User: The target is a PIN domain-containing protein from Bacteroidota.

Target sequence: MNYLLDTHYLLWTIADTKKISKKTKDIITNSENTIIISSISFWVISGLAIEDIPQICTQMGFYIEPLSHTDSITYHHLKPDYHKDPFDKMLIWQALCNNYTLVTNDEKIKQYKALGLKIL

Starting binder sequence: SMSDATPAERHYMRMIALLVEKKRAETDPKKKKEIDDEIVTQFRLLIRALKAGGNDPASVAAAKEFLRKQYGKLQGKGEAAKEILAFINQ

Predicted structure:
Amino acid sequence: MNYLLDTHYLLWTIADTKKISKKTKDIITNSENTIIISSISFWVISGLAIEDIPQICTQMGFYIEPLSHTDSITYHHLKPDYHKDPFDKMLIWQALCNNYTLVTNDEKIKQYKALGLKIL
Amino acid sequence: SMSDATPAERHYMRMIALLVEKKRAETDPKKKKEIDDEIVTQFRLLIRALKAGGNDPASVAAAKEFLRKQYGKLQGKGEAAKEILAFINQ
């Protein structure tokens, strides 16, 4: 299964796993699952004093999803606008375009299930 | 040797060591179990990191040496000790 972590779950997996439910921990720790981290999340956390997070992600076997020009130019097709945060909307769009299950606890993002977004 | 571990492997080894000491200092059985569950999580993330590095023999040997010390401190108690023992005996 292909799971895209939102930015909070990325940070929790590295630094504070007690905030993650047992079910989601079991998914993230299972090496048969593909864990995807968006380059958007690295941009969001840039300026924190943890610049080695991308290296840690690759060394854990997480796949880093770049922001493609196709995804970036087409994301305006994400309608309706249930959520106003452009960074979260880009993560949602990447998950939809790549058929990833988005790992998030954000209640506003869950409204995108109506568009076929798979959420854990 | 920790010098044979990648940064990700060293990170989770450090987390395991800290949590093992926290478990040893805790007296409440319910809190001990919660800490033990966190040790299991860090251990499984360490295993994921080792696998991502191709299970390099030097990295695996360093991890096993480290984990034998942690297993001893756990005194064979809890799910973390069971999973660690299974790995070091492979």

Model: All structures and effects on binding discussed here are computed predictions, not measurements.

User: The first edit is p.Gln42Asn, in the binder's helix 2, where Gln42 hydrogen-bonds to the target's Thr17. What happens?

Model: Predicted binding is improved, and this design becomes the baseline. Asn42 keeps the bond to Thr17, while the binder's Pro7, His11 and Arg48 gain packing against the target's Gln55, Ile56 and Met60, respectively. Asparagine offers the same amide on a side chain one carbon shorter, which may let the binder sit closer.

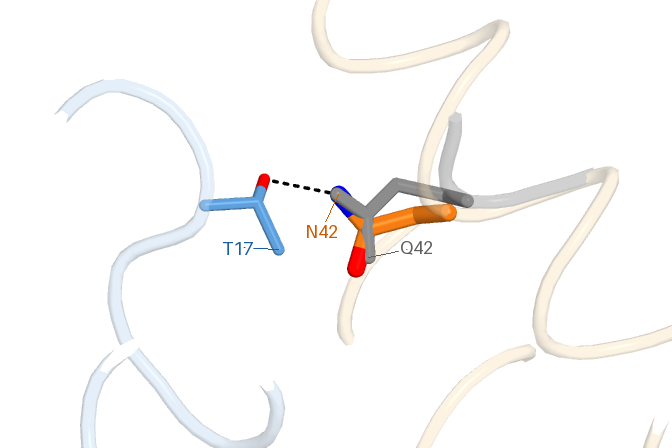
Close-up of p.Gln42Asn by the target's Thr17, with the old side chain gray, the new one orange and target residues blue. Throughout, dashed lines are the polar contacts of just the one model drawn; the text counts only contacts that most of the models share.

User: Binder Glu38, also in helix 2, hydrogen-bonds to the target's Thr17 and Lys18 backbone, packs against both residues and forms a salt bridge with Lys25. What does p.Glu38Asn do?

Model: It is predicted to be neutral, so Glu38 stays. Asn38 keeps the hydrogen bonds and the Lys18 packing, loses the Thr17 packing, and trades the salt bridge for a hydrogen bond to Lys25. A compact polar group seems to serve here even without a negative charge.

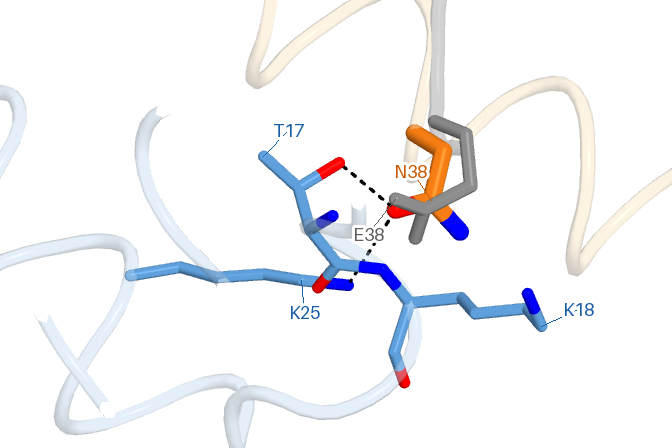
Close-up of p.Glu38Asn with the target's Thr17, Lys18 and Lys25.

User: In helix 1, binder Ala8 nestles against the target's Ile56, Gln59 and Met60, and its backbone hydrogen-bonds to Gln59. How does p.Ala8Gly fare?

Model: It ranks worse and is dropped. The variant has no reliably predicted placement on the target, so its contacts can't be read. Glycine removes the methyl group and tends to loosen helices, and either effect could matter.

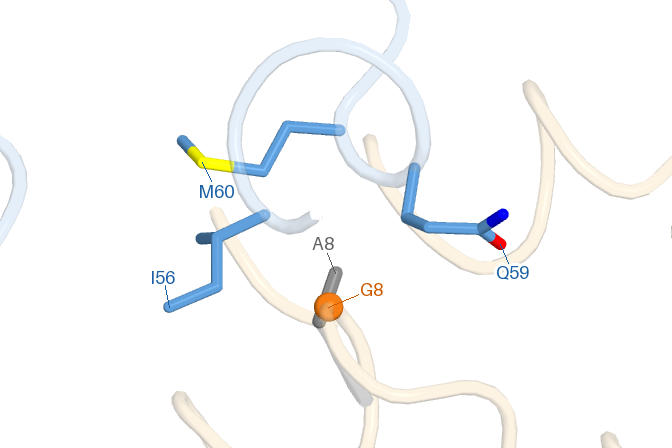
Close-up of p.Ala8Gly with the target's Ile56, Gln59 and Met60.

User: What about p.Tyr12Thr? The binder's Tyr12, a turn further along, hydrogen-bonds to the backbone of target Thr13 and leans on Met60.

Model: This edit is predicted to diminish binding, so Tyr12 remains. Thr12 loses the hydrogen bond and only grazes Met60. The binder's Ala8, Ala49 and Ala52 also lose their packing on Met60, though its Arg48 gains a bond to the target's Gly61 backbone. Threonine has a hydroxyl too, but probably lacks the reach and broad surface that the ring supplies.

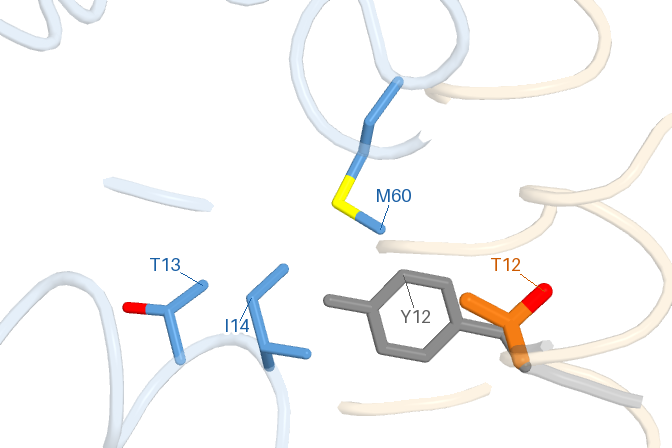
Close-up of p.Tyr12Thr with the target's Thr13, Ile14 and Met60.

User: Next is p.Glu38Tyr, replacing the binder glutamate that contacts the target's Thr17, Lys18 and Lys25. How does it compare?

Model: The design is predicted to bind far worse, and the baseline stands. No dependable binding arrangement emerges. Since uncharged asparagine is tolerated, the lost charge alone is an unlikely cause; more plausibly, the bulky ring cannot fit while making the same hydrogen bonds.

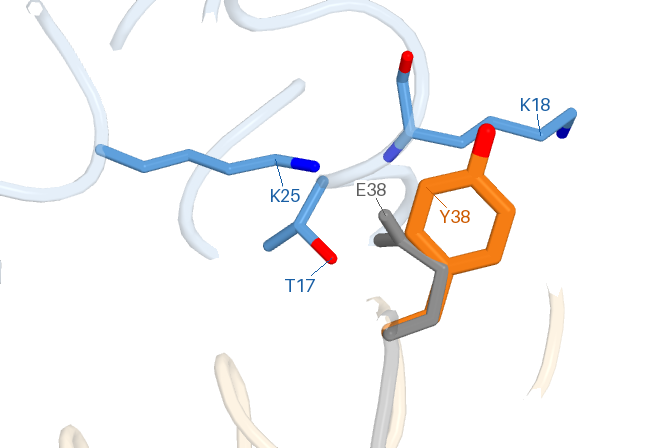
Close-up of p.Glu38Tyr, overlaid on the baseline's pose, with the target's Thr17, Lys18 and Lys25.

User: Binder Pro7, at the start of helix 1, rests against the target's Gln55 and Gln59. What comes of p.Pro7Leu?

Model: It is predicted to boost binding and joins Asn42 in the baseline. Leu7 packs against the target's Asp52, Gln55 and Ile56, and its backbone hydrogen-bonds to Gln59, although binder Arg48 loses a bond to the Met60 backbone. Leucine extends further along this target helix and has the backbone NH that proline lacks. Both features may contribute.

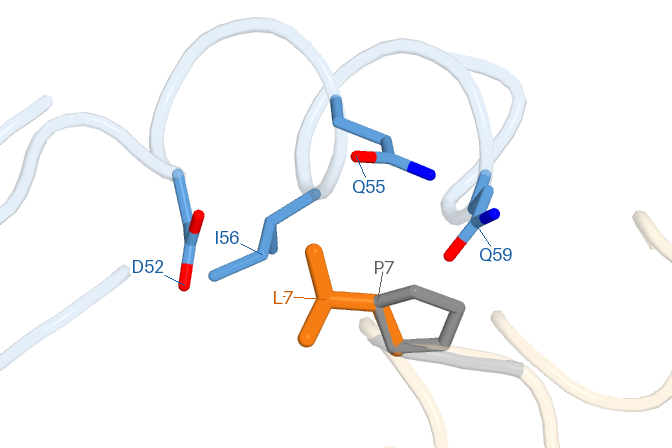
Close-up of p.Pro7Leu with the target's Asp52, Gln55, Ile56 and Gln59.

User: And p.Ala58Lys? Ala58 sits in the binder's helix 3 and makes no lasting contact with the target.

Model: Predicted binding is essentially unchanged, and Ala58 is kept. Lys58 doesn't engage the target either, so its added length and charge presumably go into solvent.

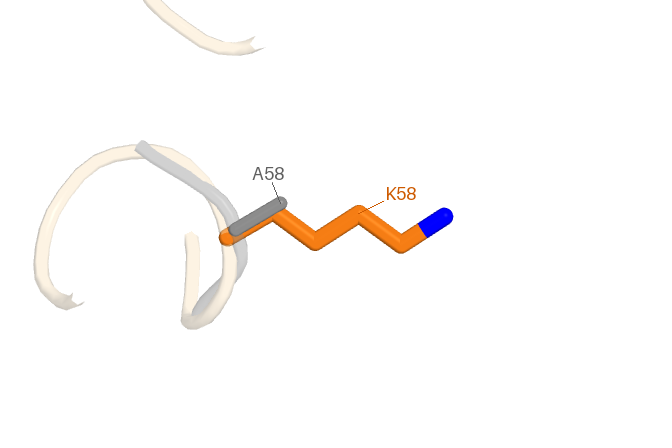
Close-up of p.Ala58Lys, with no target residue near enough to draw.

User: Binder Leu45, in helix 2, presses against the target's Thr13, Thr29 and Met60. What is the effect of p.Leu45Ser?

Model: Predicted binding is sharply reduced, so the edit is discarded. The variant's position on the target becomes uncertain. Leucine gives the methionine and the threonine methyl groups a shared nonpolar partner, whereas small, polar serine would probably leave a gap among them.

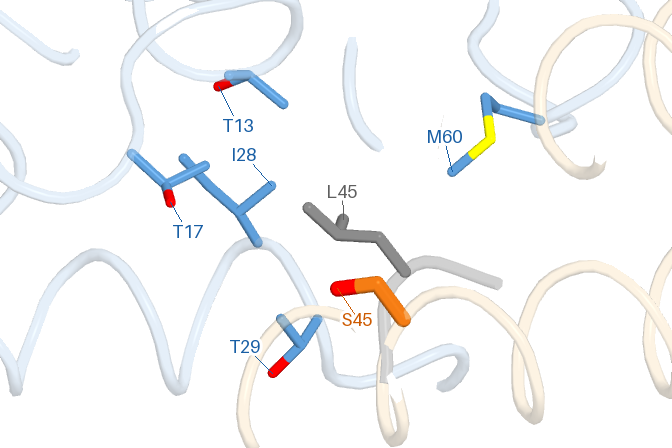
Close-up of p.Leu45Ser, overlaid on the baseline's pose, with the target's Thr13, Thr17, Ile28, Thr29 and Met60.

User: Further along that helix, binder Ala52 touches the target's Met60. How does p.Ala52Glu turn out?

Model: It is predicted to be strongly deleterious, and Ala52 stays. The complex can't be modelled with confidence. Glutamate likely crowds this spot and forces a charge, which prefers water, against a nonpolar side chain. This edit can't separate the effects of size and charge.

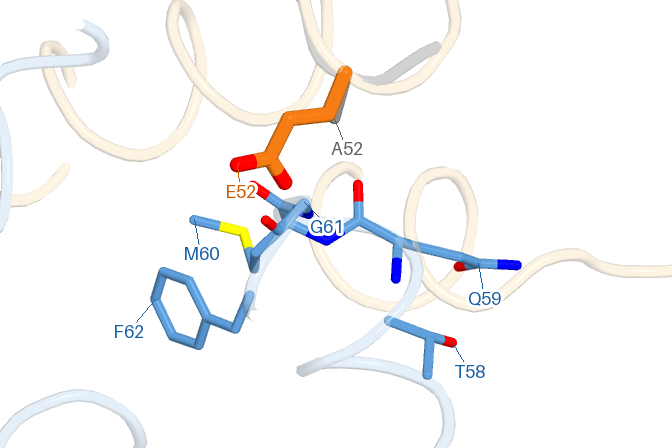
Close-up of p.Ala52Glu, overlaid on the baseline's pose, with the target's Thr58, Gln59, Met60, Gly61 and Phe62.

User: Leu18, in the binder's helix 1, makes no lasting contact with the target. What does p.Leu18Arg do?

Model: The design ranks far better and becomes the baseline, now carrying Leu7, Arg18 and Asn42. Arg18 has no persistent target contact either, so the contacts don't explain the gain. An effect on the binder's own fold or its surface charge is conceivable, but speculative.

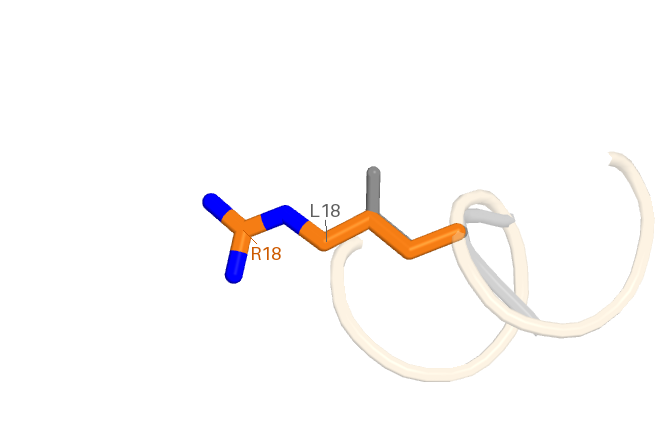
Close-up of p.Leu18Arg, with no target residue near enough to draw.

User: In helix 2, binder Arg48 hydrogen-bonds to the backbone of target Asn30 and Asn33 and lies against Met60 and Phe62. What about p.Arg48Leu?

Model: It is predicted to diminish binding greatly and isn't kept. Leu48 packs against the target's Ser31 and Met60, but the hydrogen bonds and the Phe62 contact are gone. Arginine appears to do a double job, packing with its long stem while its tip donates hydrogen bonds to backbone carbonyls in a target loop. Leucine can only pack.

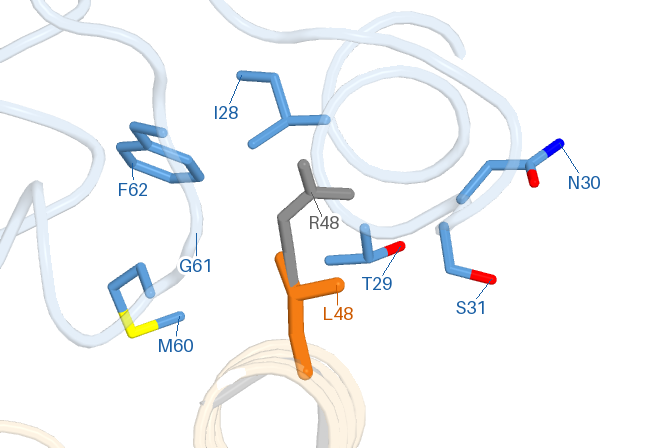
Close-up of p.Arg48Leu with the target's Ile28, Thr29, Asn30, Ser31, Met60, Gly61 and Phe62.

User: Then comes p.Ala8Leu, at the binder alanine tucked against the target's Ile56, Gln59 and Met60. How does it rank?

Model: It ranks far worse, leaving the baseline as it is. No trustworthy docking is obtained. Taken with the glycine result, this suggests a tight space that a methyl group fills and leucine overfills, however well a nonpolar side chain suits the neighbors.

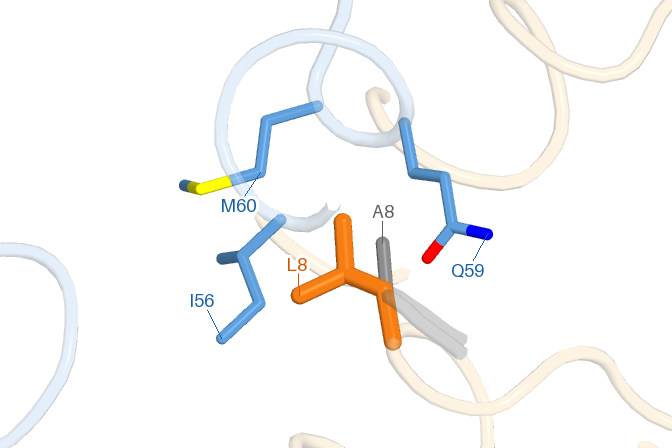
Close-up of p.Ala8Leu with the target's Ile56, Gln59 and Met60.

User: Binder Arg44, in helix 2, forms a salt bridge with the target's Asp26 and packs against Thr29. What follows from p.Arg44Val?

Model: Predicted binding is reduced, so Arg44 is retained. Val44 still touches Thr29 but cannot pair with Asp26. Elsewhere, binder Glu38 loses its salt bridge to target Lys25, and binder Lys51 its hydrogen bond to target Ser31. Binder Arg48 swaps its bond to the target's Asn33 backbone for bonds to the Ile28 and Met60 backbone. The Asp26 pairing may therefore help keep the whole helix aligned.

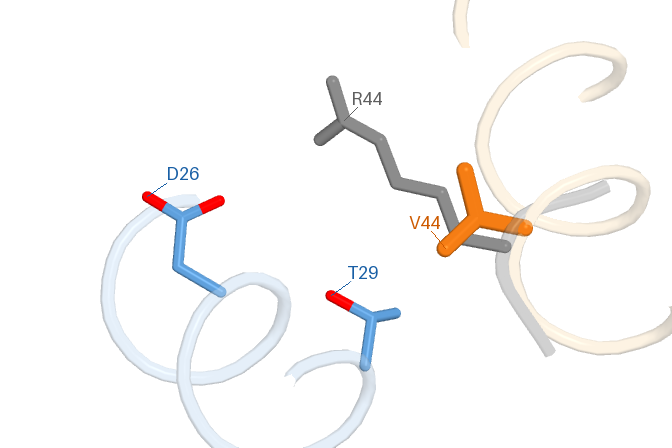
Close-up of p.Arg44Val with the target's Asp26 and Thr29.

User: The edit p.Ala58Lys appears again, now on the baseline containing Arg18, with binder Ala58 still clear of the target. What happens here?

Model: Again it is predicted to be neutral and is not carried forward. Lys58 stays out of contact. Binder Arg48 gains a bond to the target's Ile28 backbone and binder Glu38 loses its packing on target Thr17, shifts that appear to matter little overall.

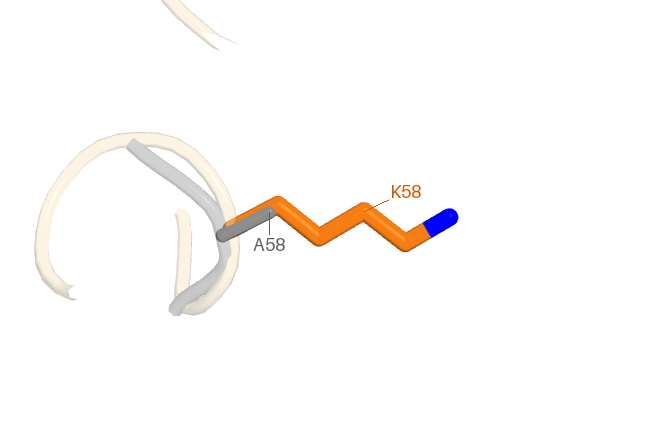
Close-up of p.Ala58Lys, with no target residue close enough to show.

User: How about p.Glu38Arg? Binder Glu38 still bonds to the target's Thr17 and Lys18 backbone and pairs with Lys25.

Model: The design is predicted to bind much worse, and Glu38 remains. The prediction settles on no convincing complex. Arginine would bring a long, positive side chain next to the target's lysines, so crowding and repulsion are both plausible. Across the variants here, compact glutamate and asparagine are accepted, while the larger tyrosine and arginine are not.

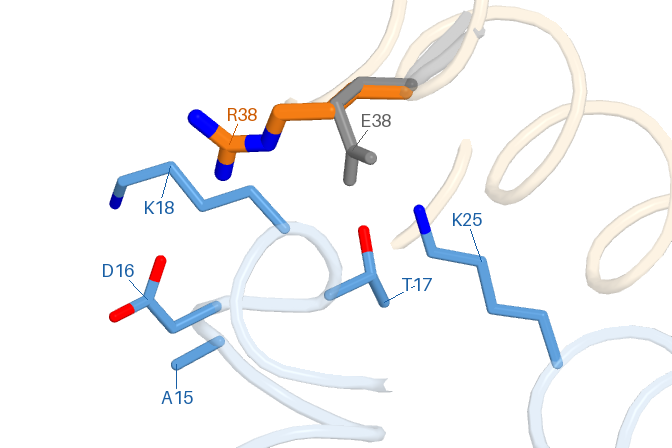
Close-up of p.Glu38Arg, overlaid on the baseline's pose, with the target's Ala15, Asp16, Thr17, Lys18 and Lys25.

User: With p.Asn42Gln, the starting residue replaces the binder asparagine that hydrogen-bonds to target Thr17. What is the result?

Model: It ranks worse, so Asn42 stays. Gln42 makes the same bond, but the binder's Met15, Glu38 and Leu45 lose packing against the target's Ala15, Thr17 and Thr13, respectively. Binder Arg48 does gain a bond to the target's Ile28 backbone. This echoes the first design: the shorter amide seems to allow closer packing around it.

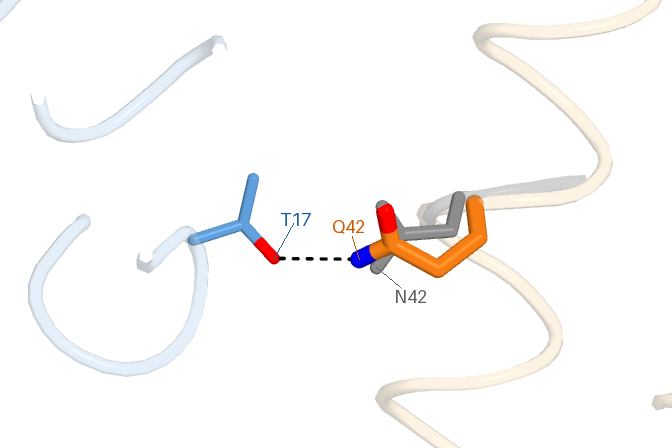
Close-up of p.Asn42Gln with the target's Thr17.

User: Asp28 lies in a binder loop and makes no lasting contact with the target. What does p.Asp28Ser do?

Model: Predicted binding is about the same, and Asp28 is left in place. Ser28 is also out of contact. Both residues are small, polar and common in loops, so the swap probably disturbs little.

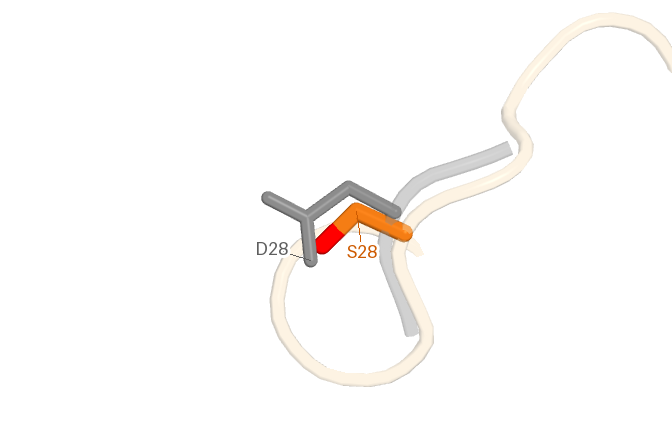
Close-up of p.Asp28Ser, with no target residue near enough to draw.

User: Binder Thr6, in the loop just before helix 1, rests against the target's Gln59. How does p.Thr6Ser fare?

Model: It ranks about level with the baseline, which keeps Thr6. Ser6, lacking threonine's methyl group, only brushes Gln59, suggesting that this peripheral contact contributes little.

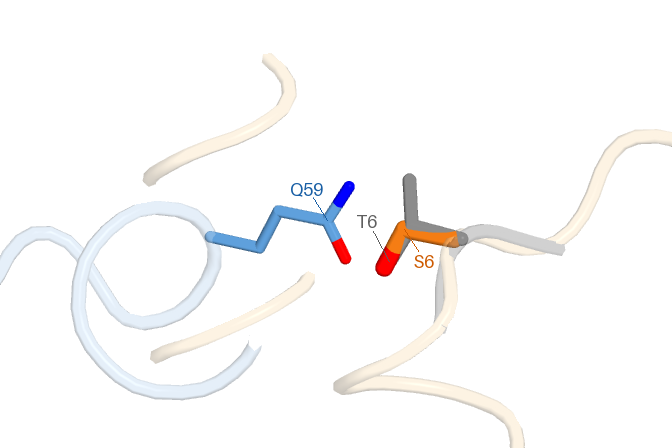
Close-up of p.Thr6Ser with the target's Gln59.

User: In helix 1, binder Met15 packs against the target's Ala15. What about p.Met15Val?

Model: The edit is predicted to be neutral, and Met15 stays. The shorter Val15 no longer holds contact with the target, so touching Ala15 appears dispensable.

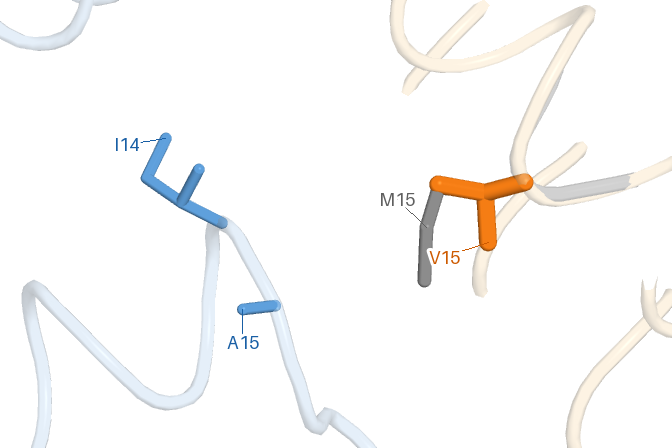
Close-up of p.Met15Val with the target's Ile14 and Ala15.

User: Which design is best overall, and what does this target want from a binder?

Model: The best is p.Pro7Leu + p.Leu18Arg + p.Gln42Asn. It ranks far better than the start, and its interface is predicted with confidence.

Final binder sequence: SMSDATLAERHYMRMIARLVEKKRAETDPKKKKEIDDEIVTNFRLLIRALKAGGNDPASVAAAKEFLRKQYGKLQGKGEAAKEILAFINQ

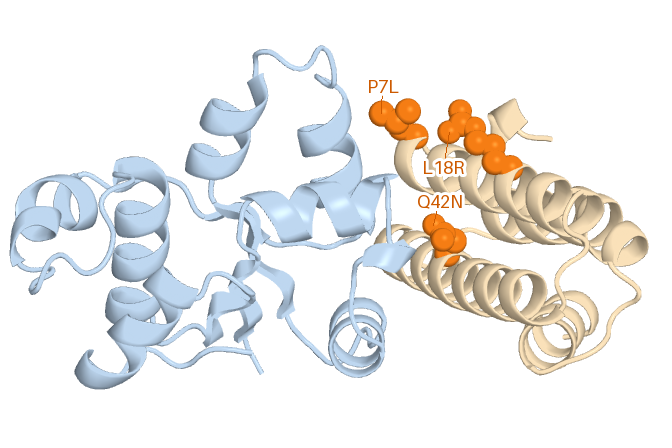
The whole final complex, with the target pale blue, the binder pale orange and the side chains that differ from the start as orange spheres.

The predictions favor a close fit of binder helices 1 and 2 around the target's Met60. On the binder, that means alanine at 8 and 52, a sizable nonpolar residue like Leu45, and Tyr12, whose ring packs while its hydroxyl reaches the target's Thr13 backbone. Binder Leu7 extends this packing along the target's Asp52, Gln55 and Ile56.

Around that core, they favor well-matched polar groups. Binder Asn42 suits target Thr17, and glutamate or asparagine at binder position 38 suits the target's Thr17, Lys18 and Lys25. Binder Arg44 pairs with target Asp26, and binder Arg48 reaches the backbone of target Asn30 and Asn33. Binder Arg18 is strongly favored too, for reasons the contacts don't reveal, while positions 6, 15, 28 and 58 tolerate the edits tried.

In the binder, the predictions argue against shrinking or enlarging Ala8, putting glutamate at 52, swapping Tyr12 or Leu45 for small polar residues, and lengthening Asn42. They also disfavor bulky or positive side chains at 38, and nonpolar replacements for Arg44 or Arg48.